Client: The target is a DUF6438 domain-containing protein from Roseivirga, possibly just one domain of it: MKKHFVFLMLILFGCKSAENSGSELPVVFMKKTACMGACPDYDISIFSSGKVILNARKFLPLEGSFEARLPEARLDELLSLFVENRFMELESQYTSSRKDLPTTTVSFYNGGKKKTVIDYDGAPERLKAIEASIHNLIDSLSWSAVK

The starting antibody Fv is: VH: QVQLQQSGPGLVKPSGTLSLTCAVSGASKSEGVLDSWVRQSPGRGLEWIGGIADNGYTFYSPSLKSRVTMSVDQPKNQFSLHLTSVTAADTAVYYCARLVASSAYWGQGTLVTVSS VL: DIQLTQSPSSLSVSVGDRVTITCRASQAIDDDLAWYQQKPGKAPKLLLYAADKLQSGVPSRFSGSGSGTDFTLTISSLQPEDFATYYCQHYGNHIFFGGGTKVEIK

The predicted pose of the binder on its target:
Amino acid sequence: MKKHFVFLMLILFGCKSAENSGSELPVVFMKKTACMGACPDYDISIFSSGKVILNARKFLPLEGSFEARLPEARLDELLSLFVENRFMELESQYTSSRKDLPTTTVSFYNGGKKKTVIDYDGAPERLKAIEASIHNLIDSLSWSAVK
Amino acid sequence: QVQLQQSGPGLVKPSGTLSLTCAVSGASKSEGVLDSWVRQSPGRGLEWIGGIADNGYTFYSPSLKSRVTMSVDQPKNQFSLHLTSVTAADTAVYYCARLVASSAYWGQGTLVTVSS
Amino acid sequence: DIQLTQSPSSLSVSVGDRVTITCRASQAIDDDLAWYQQKPGKAPKLLLYAADKLQSGVPSRFSGSGSGTDFTLTISSLQPEDFATYYCQHYGNHIFFGGGTKVEIK
């Protein structure tokens, strides 16, 4: 049972160089929405090639569209975090009757399958760990503006 | 239960520095905190001056940013406004405000008069 | 910079009237718009945010609509405590306020 997940992750890593640059899909995507306060509002796309695209709208040190490179070792670490935290076993959404919270949406591509989780409220700490690791890339990468 | 209490002088001389402090009490953990200053005058209505986000970044009104600094005293749960080179046009009621995801909390307001 | 233009600047109305206030943004701001009520001598009070979401404790006679550039605050049946000045506010890295709409007793 558990060994099948390991094989799926290895298959994903093995396809990196075979994909055409013109049709590449992100292996990791995260979107955060605005709020009345200082909620970061952005989306970030991370590709198997290590390319990263950031569209920053509010409450980041950057505003606009940017690109960066994520070193292979750091990409592998991030992808391993999804596996270690059992992302594919999460609920498709975490909601509550609370109103007025920002939403974080996370997508992960594994073996040609896309899993998307909508985090509004009540998500487990293992999802929050993934979200924080992706968010921290903003301050740790070197960004170049995209025209 | 969140309360914002303002302090600072209500009279400032032209060319001087306007300085106000806001103390926050009763706060619970909140996401996306923006601690702001807003002023209000009859001629210009409500005008946002600037804010400090919970990640430490500051955001200033473009029209005021050359004269504005804001700071945080985290041990005291206080944040402050400094506006330099004031003129009569800076006479207003000054409010501190804490904005969070779905709520806004306001101080009591301080009338600051710029006069010789 | 984003400019918010409120209309009308003032209204003379009676208790029970339906009140409509508009706010137009100089560029698209999605639904990042709040509405505040302010009474003389008091700080503004949040009524709505995200264009149409009612703040906790605000009566259901208040409602909001709009996205992009055109926004509306509606009071379905005005009560005596609703005589006040109303402001729209855009929130983002920078915050902008409308000029206000004073709602007065007729």

Where do they meet?

Consultant: Mainly at target loop residues Cys35 to Ala38, Phe59 and Asp100, and strand residue Lys58. Numbering is sequential along each chain. Structures and outcomes here are a model's in silico predictions, not measurements.

Client: What about heavy-chain p.Phe59Ile + light-chain p.Tyr49Arg? The phenylalanine rests against target Phe59, the framework tyrosine against target Asp100.

Consultant: Predicted binding is essentially unchanged. Ile59 keeps its contact, and Arg49 reaches target Met36 and forms a salt bridge with Asp100. Heavy-chain Leu34 leaves target Phe59, perhaps offsetting that gain.

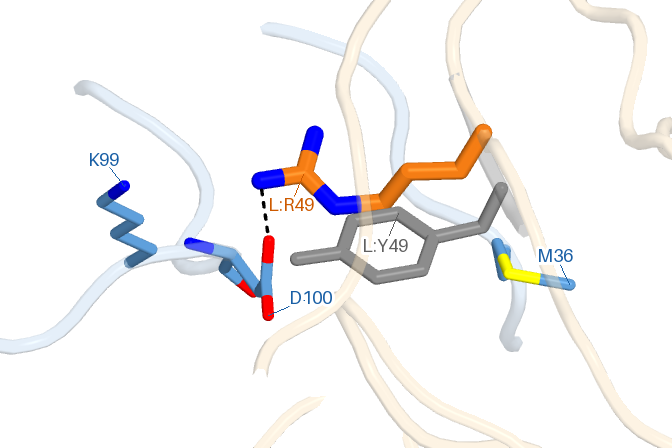
Light-chain p.Tyr49Arg near target Met36, Lys99 and Asp100, with the old side chain gray, the new orange and the target blue. The close-ups each come from a single predicted structure, whose polar contacts are dashed; some don't hold up in repeat predictions, and the text doesn't count them.

Client: And heavy-chain p.Leu34Phe + p.Val100Ala? Leu34, in CDR-H1, touches target Gly37, Ala38 and Phe59; Val100, in CDR-H3, hydrogen-bonds to Gly37.

Consultant: The candidate ties in silico. Those contacts persist, and the Gly37 bond joins two backbones, so it probably needs no valine.

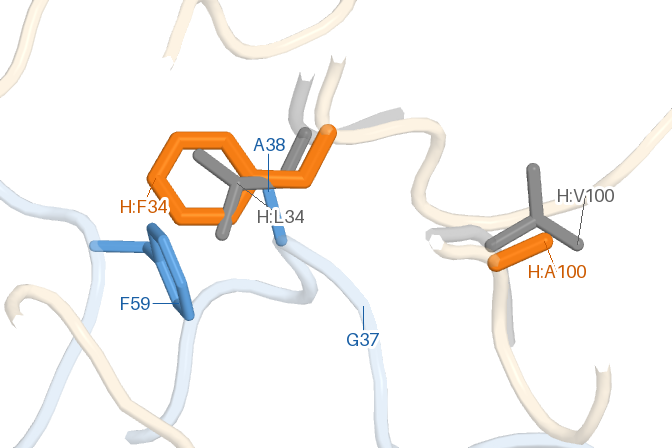
Heavy-chain p.Leu34Phe + p.Val100Ala beside target Gly37, Ala38 and Phe59.

Client: Heavy-chain p.Leu99Thr + p.Ser102Arg? In CDR-H3, Leu99 grazes target Met36 and Gly37, while Ser102 hydrogen-bonds to Asp100.

Consultant: Again, predicted binding holds level. Thr99 stays marginal, Arg102 makes no salt bridge, and the bonds to target Asp100 and Gly37 go. The contacts don't explain why this costs so little.

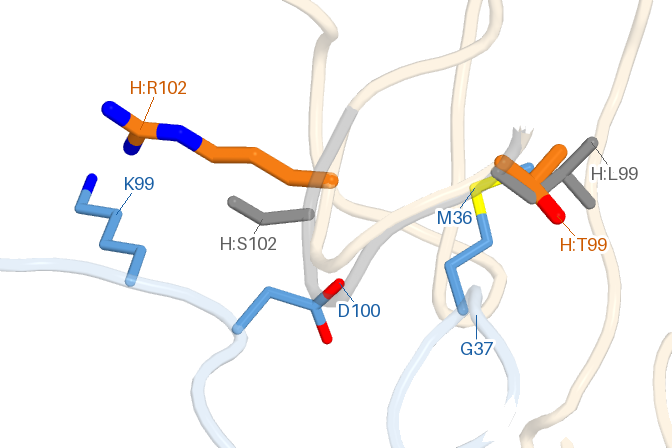
Heavy-chain p.Leu99Thr + p.Ser102Arg near target Met36, Gly37 and Asp100.

Client: Heavy-chain p.Phe59Tyr + light-chain p.Ala34Lys? The CDR-H2 phenylalanine meets target Phe59; the CDR-L1 alanine brushes Met36.

Consultant: This greatly underperforms in silico, with no reliable placement of the antibody. A long, charged lysine may fit badly beside hydrophobic Met36, though neither mutation is isolated.

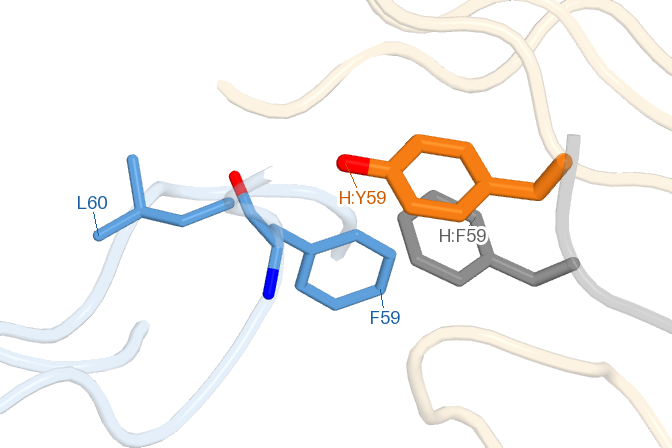
Heavy-chain p.Phe59Tyr with target Phe59 and Leu60.

Client: Heavy-chain p.Val100Tyr + p.Ser102Gly, where the old residues bond to target Gly37 and Asp100 respectively?

Consultant: There is no real change in predicted binding. Tyr100 bonds to target Arg98 instead, and Gly102 holds Asp100 through its backbone. Contacts with target Cys35 and Lys58 are lost, so gains and losses may cancel.

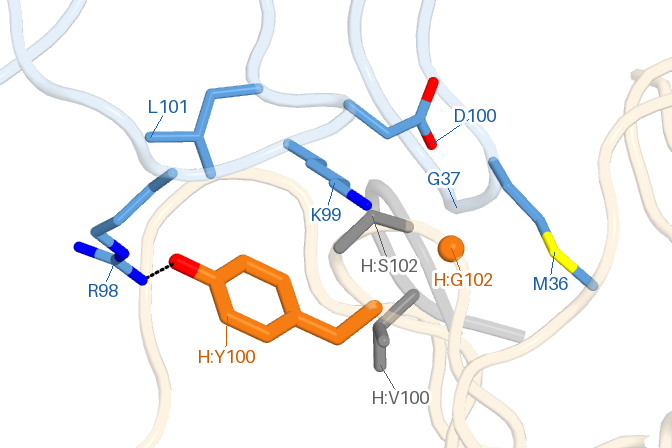
Heavy-chain p.Val100Tyr + p.Ser102Gly near target Gly37, Arg98 and Asp100.

Client: Heavy-chain p.Leu34Ile + light-chain p.Asn93Arg? Leu34 touches target Gly37, Ala38 and Phe59. Asn93, in CDR-L3, lies against target Lys58 and bonds to Phe59's backbone.

Consultant: Predicted binding is far weaker, and no dependable complex emerges. Arginine might crowd or repel target Lys58, but isoleucine's different branching could also contribute.

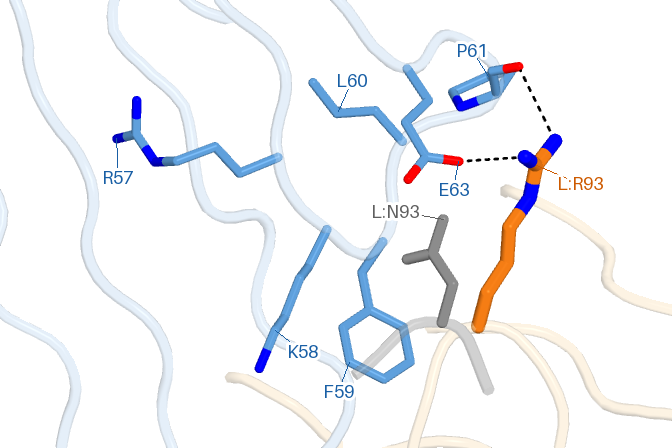
Light-chain p.Asn93Arg near target Arg57, Lys58 and Phe59.

Client: Heavy-chain p.Phe59Tyr + p.Val100Thr, at the contacts with target Phe59 and the Gly37 backbone?

Consultant: It outperforms in silico and becomes the best design so far. Both contacts remain, leaving the gain unexplained, though each mutation adds a hydroxyl while roughly preserving shape. Tyr59's fit here points to light-chain Lys34 as the earlier trouble.

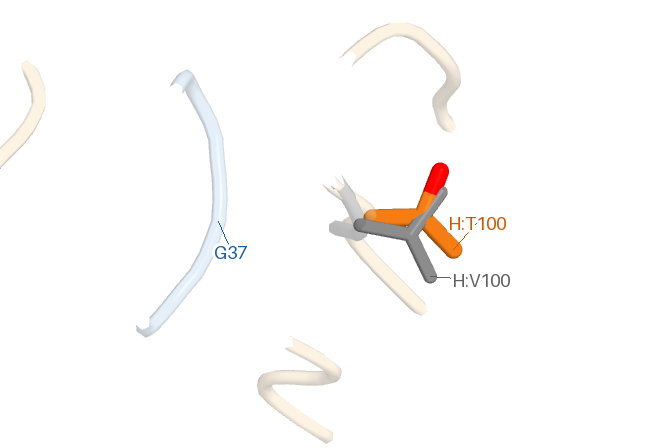
Heavy-chain p.Val100Thr beside target Gly37.

Client: On that base, heavy-chain p.Ser103Gly + light-chain p.Tyr91Phe? The CDR-H3 serine skims target Met36; the CDR-L3 tyrosine sits against Cys35 and Met36.

Consultant: Predicted binding is weaker. Gly103 makes no lasting contact, and Phe91 moves to target Gly37, Ala38 and Phe59 as the antibody repositions. Heavy-chain Thr100 loses target Gly37 and Ala101 loses Cys35, a plausible cost.

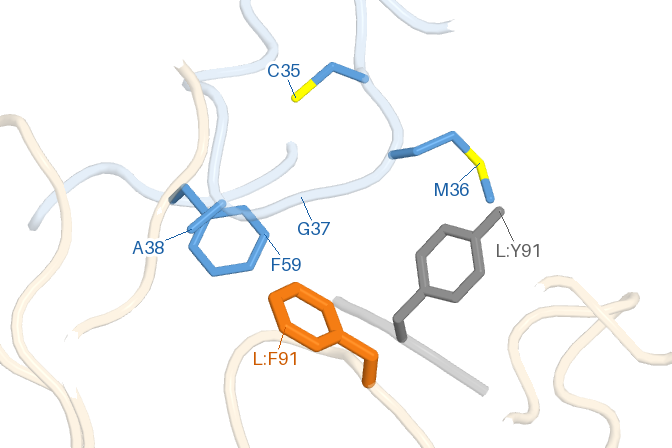
Light-chain p.Tyr91Phe with target Cys35 to Ala38 and Phe59.

Client: Light-chain p.Lys53Asn + p.Asn93Glu? Lys53, in CDR-L2, contacts target Asp100; Asn93 contacts Lys58 and Phe59's backbone.

Consultant: Predicted binding is stronger, making this the best design so far. Asn53 only brushes target Lys99. Glu93 keeps the backbone bond and leans on Phe59, despite the like-charged target Glu63 nearby. Both mutations make the binder more negative, which may suit target Lys58 and Lys99.

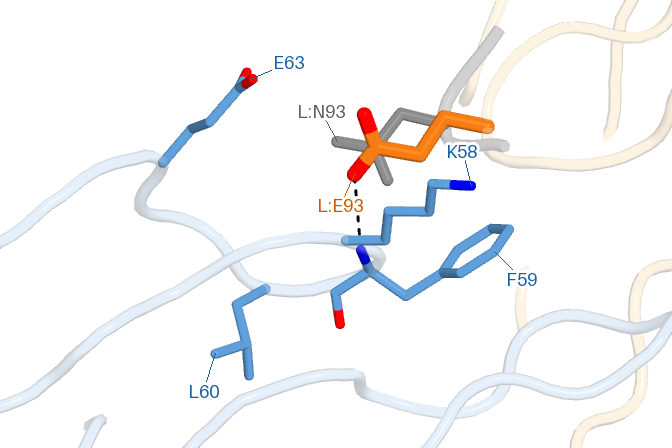
Light-chain p.Asn93Glu among target Lys58, Phe59 and Glu63.

Client: Heavy-chain p.Ala101Ser + light-chain p.Glu93Lys? Ala101, in CDR-H3, touches target Cys35 and bonds backbone to backbone with Met36; Glu93 holds Phe59.

Consultant: The pair underperforms in silico. Ser101 retains its contacts, while Lys93 gains a salt bridge with target Glu63 but drops the Phe59 backbone bond. That bond may matter more, or serine may be too polar beside Cys35.

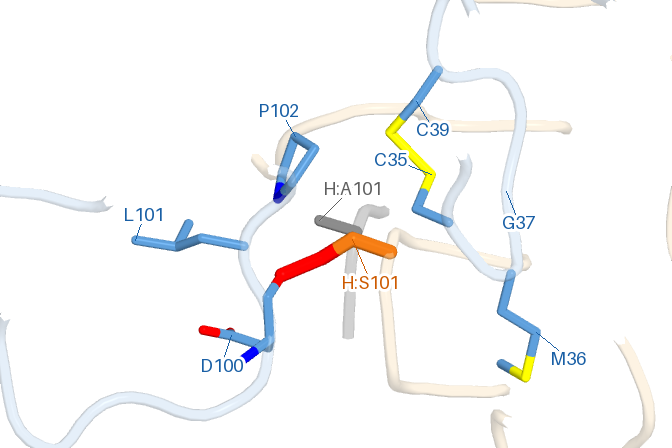
Heavy-chain p.Ala101Ser near target Cys35, Met36 and Gly37.

Client: Light-chain p.Tyr91Phe + p.Glu93Asn, changing the contacts with target Cys35, Met36 and Phe59?

Consultant: The result is comparable in silico. Asn93 keeps the Phe59 bond, and Phe91 again moves toward target Gly37 to Ala38 and Phe59, suggesting the tyrosine hydroxyl helps set the orientation. New heavy-chain contacts with target Leu101 and His135 may compensate for losses along Cys35 to Gly37.

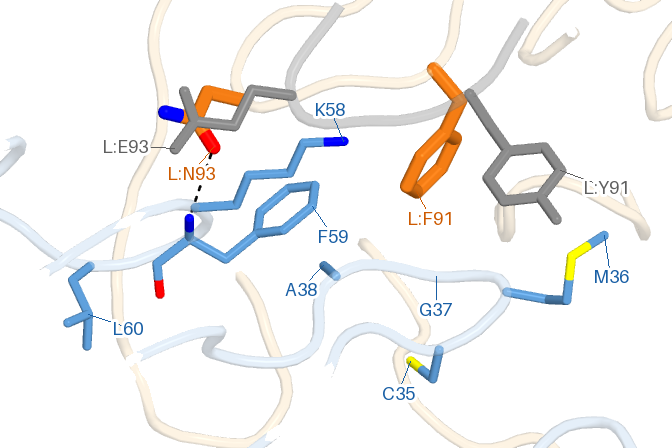
Light-chain p.Tyr91Phe + p.Glu93Asn near target Met36, Lys58 and Phe59.

Client: Heavy-chain p.Gly32Leu? This CDR-H1 glycine bonds backbone to backbone with target Ala38.

Consultant: Predicted binding stays put. Leu32 keeps the bond and adds target Cys39, while heavy-chain Leu34 trades target Ala38 for Phe59. There seems to be room here but little reward.

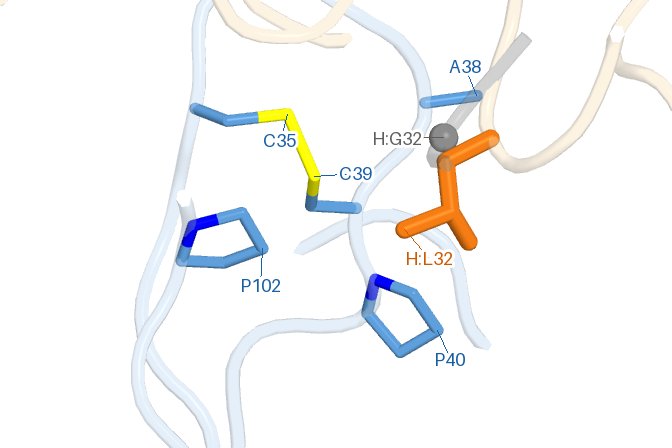
Heavy-chain p.Gly32Leu beside target Ala38 and Cys39.

Client: Heavy-chain p.Asn55His, in CDR-H2, where asparagine just reaches target Phe59?

Consultant: It makes no clear difference in silico. His55 lies against target Phe59 and bonds to its backbone, perhaps adding little where others already hold on.

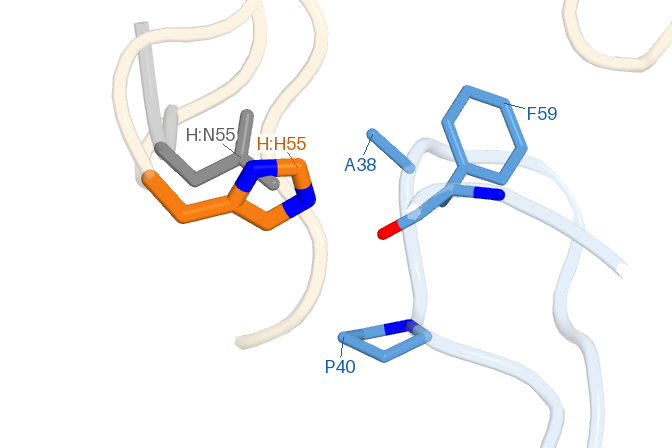
Heavy-chain p.Asn55His near target Ala38, Pro40 and Phe59.

Client: Heavy-chain p.Tyr57Lys + p.Leu99Tyr? Tyr57, in CDR-H2, rests on target Pro61; Leu99 grazes Met36 and Gly37.

Consultant: The candidate draws level in silico. Lys57 hardly reaches target Pro61, whereas Tyr99 settles against Met36, possibly an even trade.

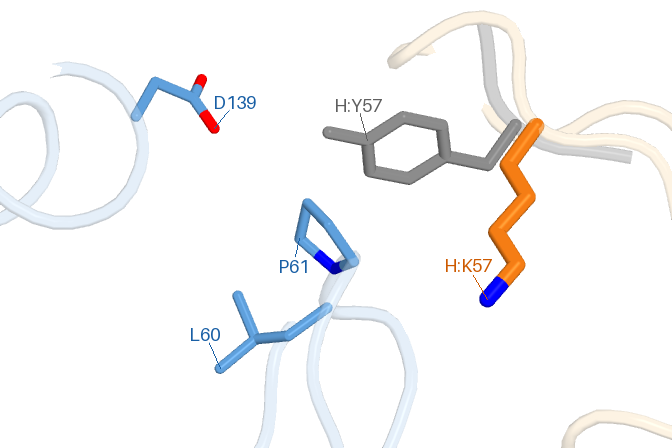
Heavy-chain p.Tyr57Lys near target Leu60, Pro61 and Asp139.

Client: Heavy-chain p.Leu99Ile alone, at that same loose contact?

Consultant: This outperforms in silico and is now the best design so far. Ile99 fits against target Met36, although light-chain Tyr91 leaves Cys35. Branching nearer the backbone probably brings hydrophobic surface closer to the methionine.

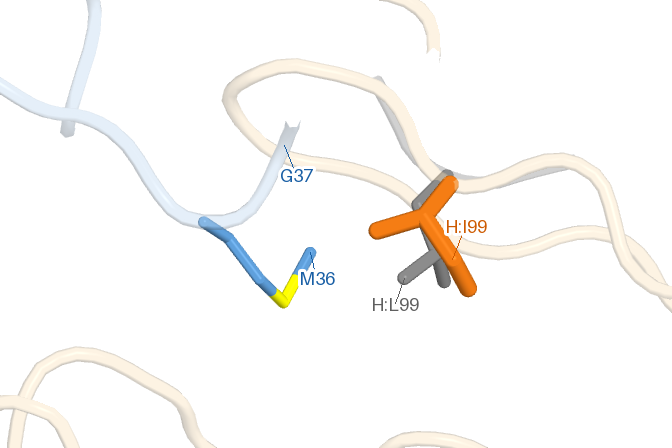
Heavy-chain p.Leu99Ile beside target Met36 and Gly37.

Client: Heavy-chain p.Gly32Arg + light-chain p.Asn53Gln? Gly32 bonds to target Ala38, and in the current design Asn53 hydrogen-bonds to Asp100.

Consultant: Predicted binding is much weaker. Arg32 keeps its bond and adds target Cys39 and Pro40, but Gln53 disengages, light-chain Tyr49 leaves Asp100, and heavy-chain Leu34 leaves Ala38. Glutamine may be too long for the Asp100 bond, though arginine's charge could share the blame.

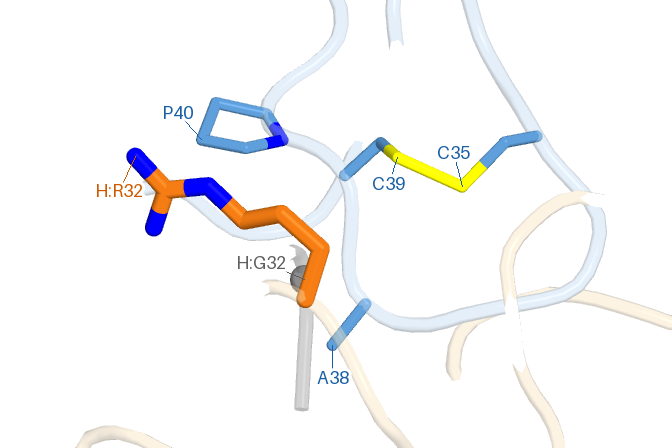
Heavy-chain p.Gly32Arg near target Ala38, Cys39 and Pro40.

Client: Light-chain p.Gly92Met? That CDR-L3 glycine scarcely meets target Phe59.

Consultant: It underperforms by a wide margin in silico. Met92 presses against target Lys58, and light-chain Asn53 loses its Asp100 bond. The added bulk probably displaces the light chain.

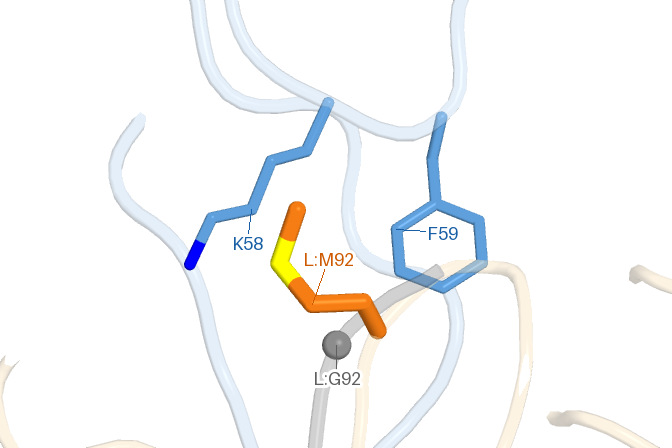
Light-chain p.Gly92Met beside target Lys58 and Phe59.

Client: Which design is best overall?

Consultant: The one carrying heavy-chain p.Phe59Tyr + p.Leu99Ile + p.Val100Thr and light-chain p.Lys53Asn + p.Asn93Glu. Its predicted binding is far stronger than the start's, with moderate confidence in the interface. Its sequence is: VH: QVQLQQSGPGLVKPSGTLSLTCAVSGASKSEGVLDSWVRQSPGRGLEWIGGIADNGYTYYSPSLKSRVTMSVDQPKNQFSLHLTSVTAADTAVYYCARITASSAYWGQGTLVTVSS VL: DIQLTQSPSSLSVSVGDRVTITCRASQAIDDDLAWYQQKPGKAPKLLLYAADNLQSGVPSRFSGSGSGTDFTLTISSLQPEDFATYYCQHYGEHIFFGGGTKVEIK

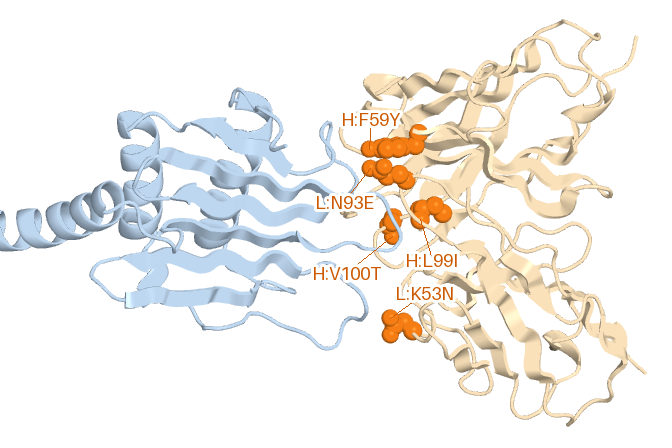
The final complex, target pale blue and binder pale orange, with side chains that differ from the start as orange spheres.

Client: So what does this target want?

Consultant: The predictions favor backbone bonds to target Met36, Gly37 and Ala38 from heavy-chain Ala101, Thr100 and Gly32, with hydrophobic cover for Met36 from heavy-chain Ile99 and light-chain Leu46, Tyr49 and Tyr91. Target Phe59 suits heavy-chain Tyr59 alongside it and a backbone bond from glutamate or asparagine at light-chain 93. Light-chain Asp32 pairs with target Lys58, and the short, polar light-chain Asn53 with Asp100.

They disfavor bulk at light-chain 92. Less certainly, since these mutations come in pairs, avoid positive charge at light-chain 34 or 93, and glutamine at light-chain 53 together with arginine at heavy-chain 32. An extra contact, even a salt bridge, does not by itself strengthen predicted binding.